Q: The target is a bacterial histidine kinase, with this sequence: MEIARFSERFVRDAPDAIIYADAQGLIQFWNRSAERIFGFSEAEALGKTLDIIIPESLRGRHWQGYRATMQTGNTRYGVGETLAVPAMRKDRQRISIEFTILPFRDDAGRMVGIAAILRDVTARFEETRALRRQLAQGSTPPPAPAAG

The starting minibinder is: SLEEERREVLEEMEEQFEKARRILRRRGGPRADRGLRELDDAEREFEEKLRETDDPEFAEAIGYQLTFLIIFNN

This is the structural model for those sequences.
């Protein structure tokens, strides 16, 4: 398999979501797992902004950070530990995601976009919350997890 | 109850803020120091909002976004 075909298959079929947004925040790439995790098809997502997955009240701060990153190119996010953040699915359900980013630059070193690799961590988040509730109440053992 | 939800959210967000602090301490330097001060301010603001809100899940979402943006920008 040619390395270019390996890279294309890897990105398209990776089990984690992979997205790319340009300097204006317009979605240019949306893989199969992004469709599954967020509920938007590639056709629905391409050309939209990241607003489609950001809770409305959180959009202002997000874009402030995005623009600052595009201007400075200075982020170390994703090296080492990551944080969970909220996101919205097409069906308006809130989920928790963790992600890393890769800044993209032109030959002059200017930022032209950001790629992200994202995981849906909602189940882990809910399990931790349920455990804390049990410990705080000193209660009976939790019910068995539902079969997926 | 609303008070139980607030307590649960407070506990979860205390862990989130501490995780964000560990990230910034590992990075070090003047940007990280600014980030740590921003986290202190953000935690105070979050706790004030949490005491006032009828919607602790919404406050929680804001808290997660604030911690993320602080480590993203510093």
């Amino acid at each position: 398999m040619e390395i270019a075909r390996f890279s294309e298959r890897f990105v398209r079929d990776a089990p984690d979501a992979i997205i790319y947004a340009d300097a204006q925040g317009l979605i240019q790439f949306w893989n199969r797992s992004a469709e599954r995790i967020f509920g938007f098809s590639e056709a629905e997502a391409l050309g939209k902004t990241l607003d489609i997955i950001i809770p409305e009240s959180l959009r202002g701060r997000h874009w402030q950070g995005y623009r600052a990153t595009m201007q400075t190119g200075n982020t170390r996010y994703g090296v080492g530990e990551t944080l969970a953040v909220p996101a919205m699915r097409k069906d308006r359900q809130r989920i928790s995601i963790e992600f890393t980013i890769l800044p993209f630059r032109d030959d002059a070193g200017r930022m032209v976009g950001i790629a992200a690799i994202l995981r849906d961590v909602t189940a882990r988040f809910e399990e931790t919350r349920a455990l804390r509730r049990q410990l705080a109440q000193g209660s009976t053992p939790p019910p068995a997890p539902a079969a997926g | 109850s609303l008070e139980e939800e607030r307590r649960e959210v407070l506990e979860e967000m205390e862990e989130q803020f501490e995780k964000a602090r560990r990230i910034l301490r590992r990075r070090g330097g003047p940007r990280a120091d600014r980030g740590l001060r921003e986290l202190d301010d953000a935690e105070r603001e979050f706790e004030e909002k949490l005491r006032e809100t009828d919607d602790p899940e919404f406050a929680e979402a804001i808290g997660y976004q604030l911690t993320f943006l602080i480590i993203f920008n510093n």

A: All structures and binding effects described here are computed, not measured.

Q: What happens when the binder's Gln65, in helix 3, changes to Phe?

A: Predicted affinity is lower. Gln65 rests against the target's Leu58 and hydrogen-bonds to its backbone, a bond the Phe side chain cannot make. That loss may matter, but the variant cannot be placed reliably on the target. The starting design remains the baseline.

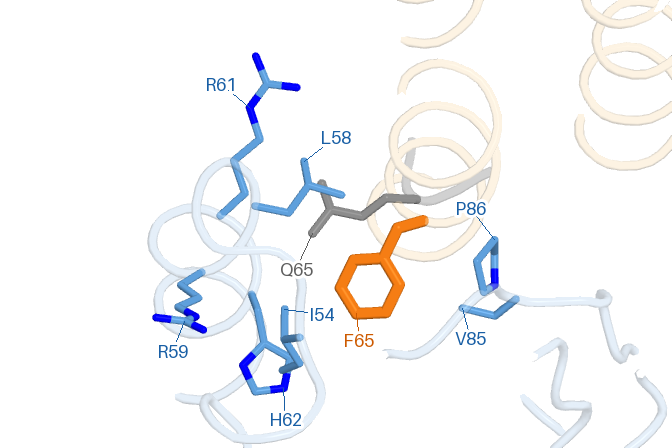
Gln65 to Phe near target Leu58, Arg61 and His62, with the old side chain gray, the new one orange and target residues blue. These views use one predicted model apiece and draw its polar contacts as dashes; the text goes by what most predictions agree on, which may be fewer bonds.

Q: What about Tyr64 to Met, next door?

A: The predicted effect is positive, and Met64 joins the baseline. Tyr64 lies against the target's Phe125, whereas Met64 meets its Val85. A flexible, nonpolar chain may settle into this hydrophobic patch more easily than a rigid ring.

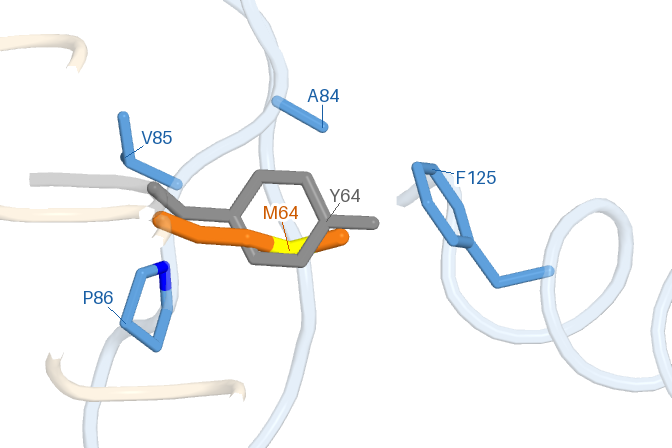
Tyr64 to Met, with target Ala84, Val85, Pro86 and Phe125.

Q: And Phe72 to Leu, near the end of helix 3?

A: Predicted affinity is higher, so Leu72 is carried forward. The ring touches the target's Thr75, Tyr77 and Ile101, while Leu72 makes a backbone hydrogen bond to Thr75. Elsewhere, binder Glu57 and Glu60 engage target Arg94, though binder Glu12 loses its salt bridge to Arg132. The smaller side chain may let the helix seat better.

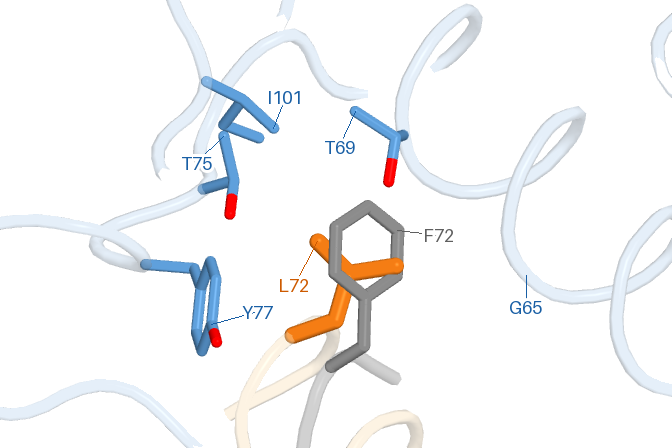
Phe72 to Leu among target Thr75, Tyr77 and Ile101.

Q: How does Glu15 to Asp, in helix 1, fare?

A: It is predicted to be harmless but no improvement, and the baseline stays. Either acid forms a salt bridge with the target's Arg132, so the shorter chain seems to do the same job.

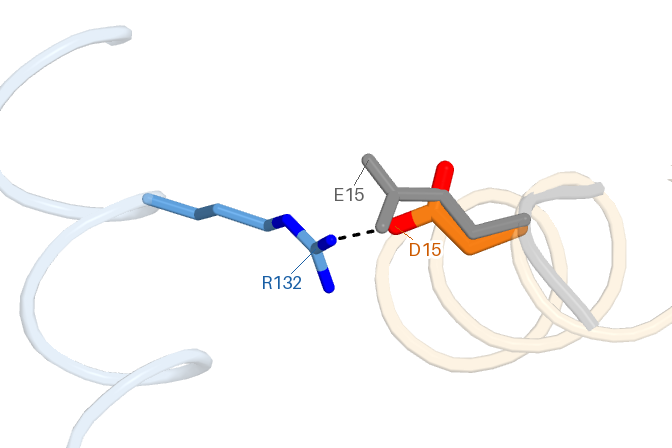
Glu15 to Asp beside target Arg132.

Q: What does Glu8 to Tyr do, earlier in that helix?

A: The predicted effect is negative. Glu8 pairs with the target's Arg133. Tyr8 lies along target Arg132, Arg133 and Ala136 but has no charge to offer this basic patch. Binder Glu5 picks up Arg133, apparently without compensating, and binder Glu60 loses its salt bridge to target Arg94. Glu8 stays.

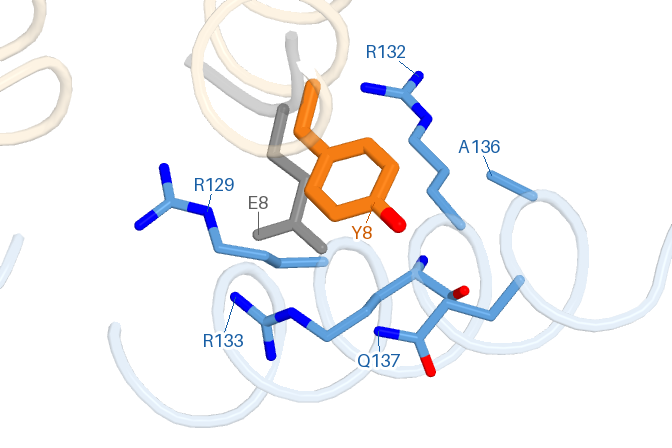
Glu8 to Tyr, with target Arg129, Arg132, Arg133 and Ala136.

Q: This step combines Glu15 to Pro in helix 1 with Ile62 to Leu and Ile71 to Val in helix 3. What follows?

A: Together they are predicted to be helpful, and all three enter the baseline. Pro15 gives up the salt bridge to target Arg132. Leu62, like Ile62, only grazes the target's Leu58 and Arg61, and Val71 keeps the contacts with its Tyr77 and Leu83. The gains appear elsewhere: binder Glu45 pairs with target Arg61, and binder Phe58 and Gln65 reach target Leu58 and Pro86, respectively. This suggests a subtle reseating, for which no single edit can be credited.

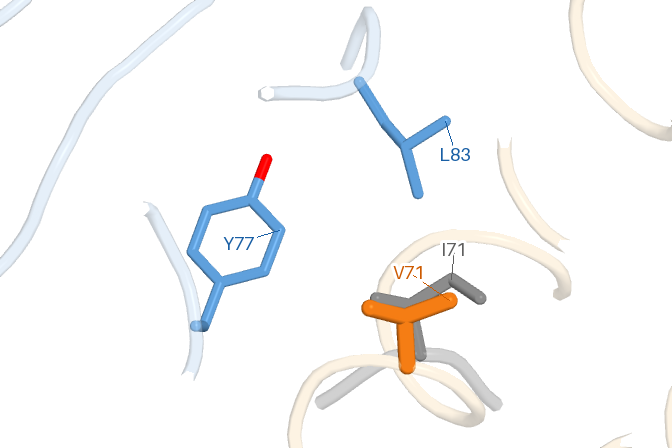
Ile71 to Val against target Tyr77 and Leu83.

Q: What if Leu72 becomes Met?

A: Predicted affinity is about the same, so Leu72 stays. Met keeps the backbone bond to target Thr75 and the contact with Tyr77, and also reaches the target's Thr69 and Ile101. Given the earlier Phe result, a nonaromatic hydrophobic chain seems to matter more here than extra reach.

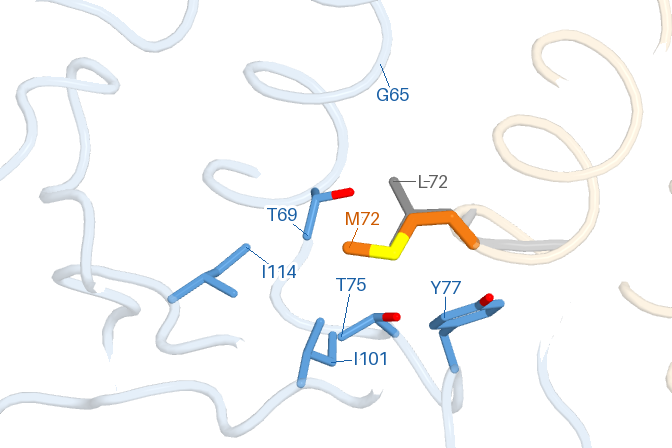
Leu72 to Met among target Thr69, Thr75, Tyr77 and Ile101.

Q: And Ala61 to Trp, in helix 3?

A: That edit is predicted to be harmful and is dropped. Ala61 sits against the target's Pro86 and Arg94, and Trp extends to its Pro55 and Leu58 as well. However, binder Phe58 loses target Leu58 and binder Gln65 loses Pro86, so the large ring probably displaces its neighbours.

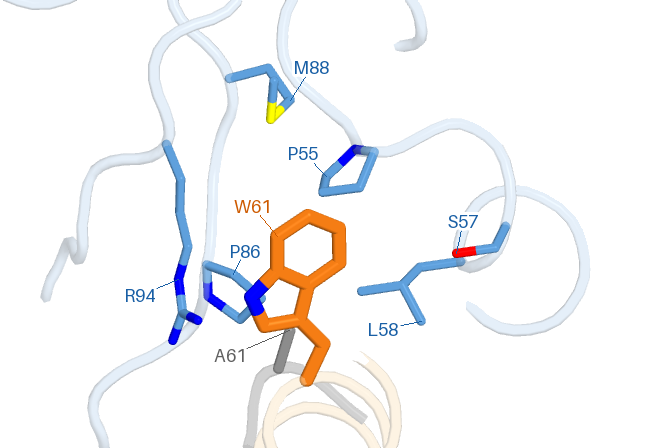
Ala61 to Trp, with target Pro55, Leu58, Pro86 and Arg94.

Q: How does Gln65 to Phe behave on the present baseline?

A: Predicted affinity is again lower, and Gln65 stays. This time the ring can be placed, among the target's Leu58, Arg61, His62, Val85 and Pro86, but the hydrogen bond to the Leu58 backbone is gone. Broader packing apparently cannot replace that polar anchor.

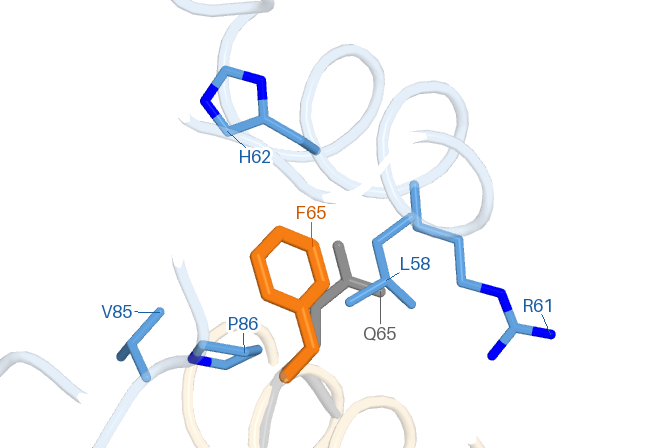
Gln65 to Phe among target Leu58, Arg61, His62, Val85 and Pro86.

Q: What comes of Arg26 to Met, in helix 1?

A: The predicted effect is neutral, leaving the baseline unchanged. Arg26 forms a salt bridge with target Glu81, while Met finds no lasting partner. Binder Arg22 also pairs with Glu81, which may make Arg26 dispensable.

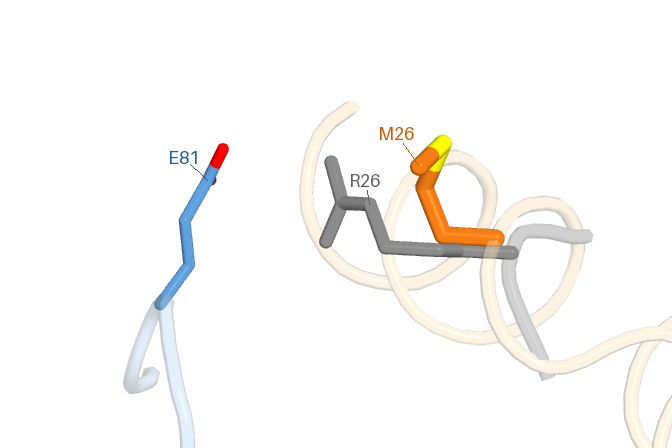
Arg26 to Met near target Glu81.

Q: And Val71 to Tyr?

A: Predicted affinity is much lower, so Val71 remains. Tyr keeps Val's contacts with target Tyr77 and Leu83 and adds a hydrogen bond to the backbone of target Glu81. Yet binder Glu60, Gln65 and Asn73 lose interactions with target Arg94, Pro86 and Thr69, respectively. A site that accepts Ile or Val may be too tight for Tyr, forcing the helix to shift.

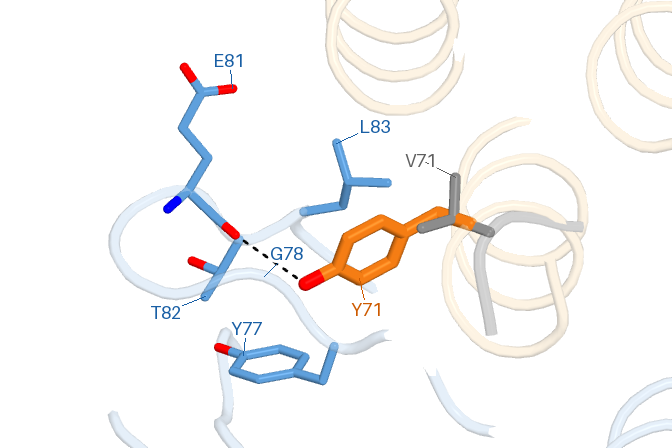
Val71 to Tyr, with target Tyr77, Glu81 and Leu83.

Q: Does Glu12 to Gln, in helix 1, change anything?

A: Predicted affinity holds about level, and the edit is not kept. The salt bridge to target Arg129 gives way to contact with the target's Phe125 and a hydrogen bond to its Arg132, plausibly an even trade.

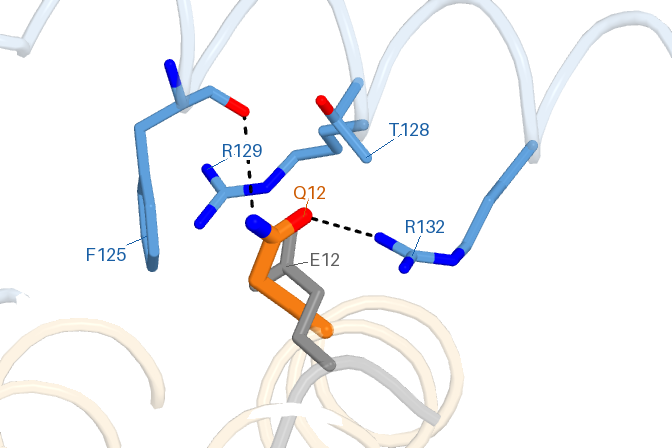
Glu12 to Gln near target Phe125, Arg129 and Arg132.

Q: What about one edit in each helix: Glu11 to Gln, Glu45 to Gln and Phe68 to Met?

A: The combined predicted effect is negative, and none is kept. Gln11 makes fuller contact with target Arg132 than Glu did, but Gln45 loses the salt bridge to target Arg61. Met68 retains Phe's contacts with the target's Tyr77, Val85 and Phe99 and adds Leu83. The lost charge pair or the lost ring could be responsible, but this step cannot separate the edits.

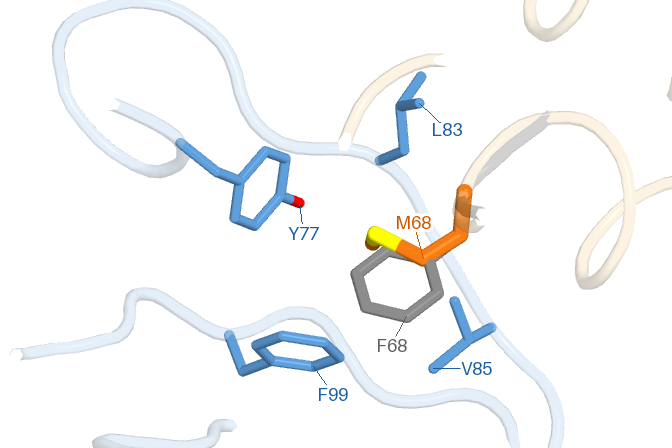
Phe68 to Met among target Tyr77, Leu83, Val85 and Phe99.

Q: How does Lys19 to His, in helix 1, turn out?

A: It is predicted to be harmful, so Lys19 stays. Both residues touch target Leu83 and hydrogen-bond to the Thr82 backbone, but His no longer reaches target Glu81, whose salt bridge with binder Arg22 passes to binder Arg27. A long, positive side chain may suit this acidic spot better.

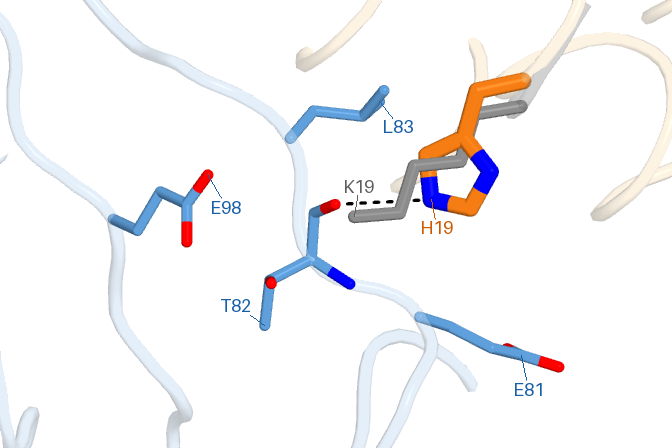
Lys19 to His beside target Glu81, Thr82 and Leu83.

Q: Suppose Glu8 to Lys, Glu60 to Arg and Phe68 to Leu come together?

A: The predicted effect is strongly negative, and the baseline holds. No dependable bound structure emerges, so only the old contacts offer clues. Glu8 pairs with target Arg133, and Glu60, in helix 3, with target Arg94 and Arg129, so reversing their charges probably brings repulsion. Leu68 may also fill Phe's hydrophobic site less well. Each edit's share is unknown.

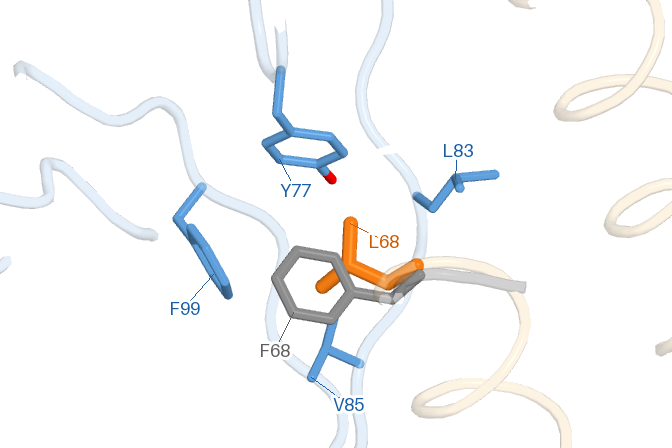
Phe68 to Leu, overlaid on the baseline's pose, with target Tyr77, Val85 and Phe99.

Q: What does Gln65 to Tyr give?

A: Lower predicted affinity, and it is set aside. Tyr touches the target's Leu58, His62, Val85 and Pro86, but its hydroxyl does not restore Gln's bond to the Leu58 backbone. As with Phe, a ring seems a poor substitute for the amide.

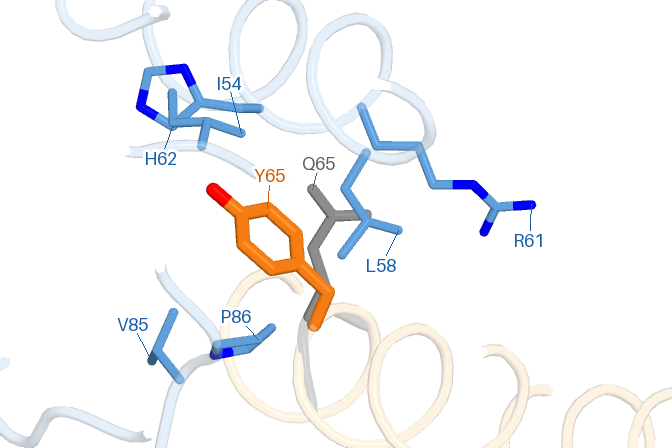
Gln65 to Tyr among target Leu58, His62, Val85 and Pro86.

Q: And Glu12 to Asp with Ala20 to Leu and Glu60 to Gln?

A: The set is predicted to be very harmful and is dropped. Its position on the target is too uncertain to read new contacts. In the baseline, both acids pair with target Arg129, Glu60 also holds target Arg94, and Ala20, in helix 1, touches target Leu83. Weaker charge pairing or crowding by Leu20 could each contribute.

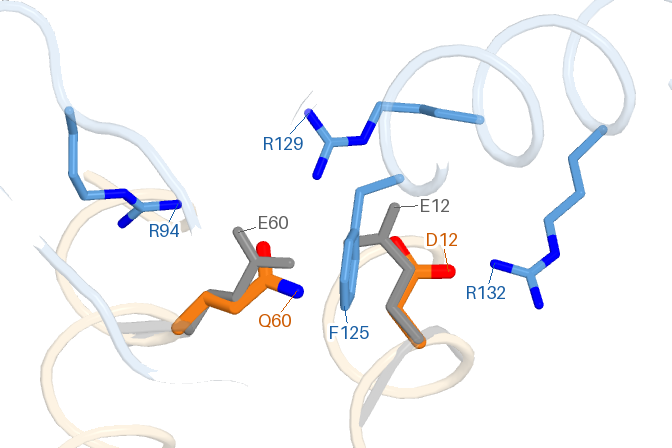
Glu60 to Gln and Glu12 to Asp, overlaid on the baseline's pose, with target Arg94, Arg129 and Arg132.

Q: What if Glu12 to Asp comes instead with Phe68 to Ile and Leu69 to Trp, both in helix 3?

A: Predicted affinity is lower, and the baseline stands. Asp12 still pairs with target Arg129 and adds Arg132. Ile68 keeps Phe's partners and adds target Leu83. Leu69 lies on the target's Arg61 and His62, whereas Trp69 meets its His62, Gly65 and Tyr66. Binder Ala61 and Gln65 lose touch with target Arg94 and Pro86, hinting that helix 3 fits less well, though no edit is isolated.

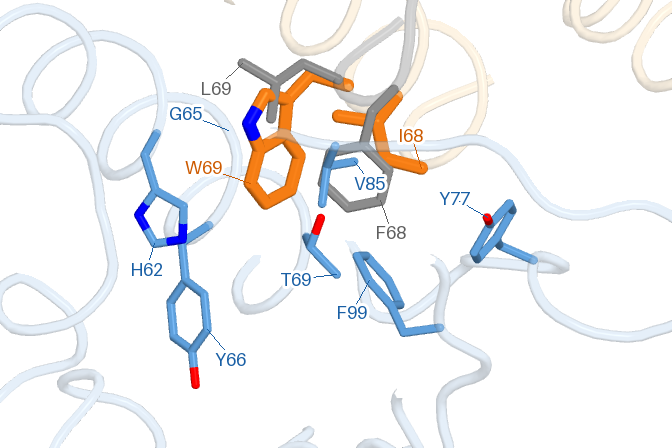
Phe68 to Ile and Leu69 to Trp, with target His62, Tyr66, Tyr77 and Phe99.

Q: Which design ranks highest overall?

A: The one carrying Glu15 to Pro, Ile62 to Leu, Tyr64 to Met, Ile71 to Val and Phe72 to Leu, whose predicted affinity is much higher than the start's. Its interface is modelled with confidence, and its sequence is: SLEEERREVLEEMEPQFEKARRILRRRGGPRADRGLRELDDAEREFEEKLRETDDPEFAEALGMQLTFLIVLNN

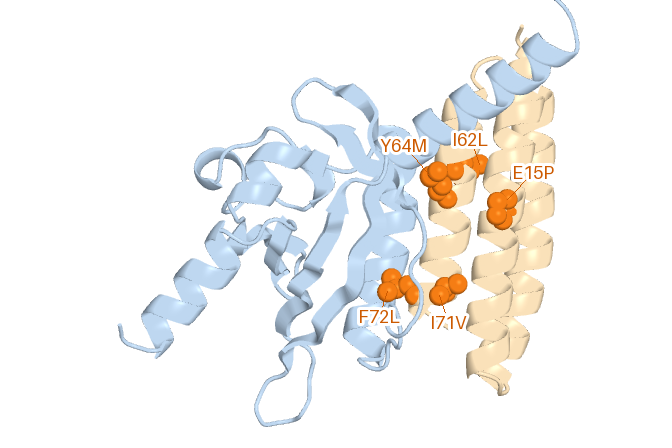
The whole final complex, with the target pale blue, the binder pale orange and side chains that differ from the start as orange spheres.

Q: So what does this target want from a binder?

A: The predictions favor a closely seated helix 3 with moderately sized hydrophobic side chains: Met64, which in this design lies by target Ala84 and Phe125, Val71 by target Tyr77 and Leu83, and Leu or Met at 72. They also favor a small Ala61 and the Gln65 amide bonded to the target's Leu58 backbone. Binder Phe68 and Leu69 look worth keeping, though their replacements appear only alongside other edits.

Around that core, they favor complementary charge: binder Glu8, and probably Glu45 and Glu60, facing the target's arginines, and binder Lys19 near target Glu81. Binder positions 12, 15 and 26 are more tolerant. The predictions argue against reversing the acidic charges and against aromatic rings at binder positions 8, 61, 64, 65, 71 and 72, even where a ring touches more of the target.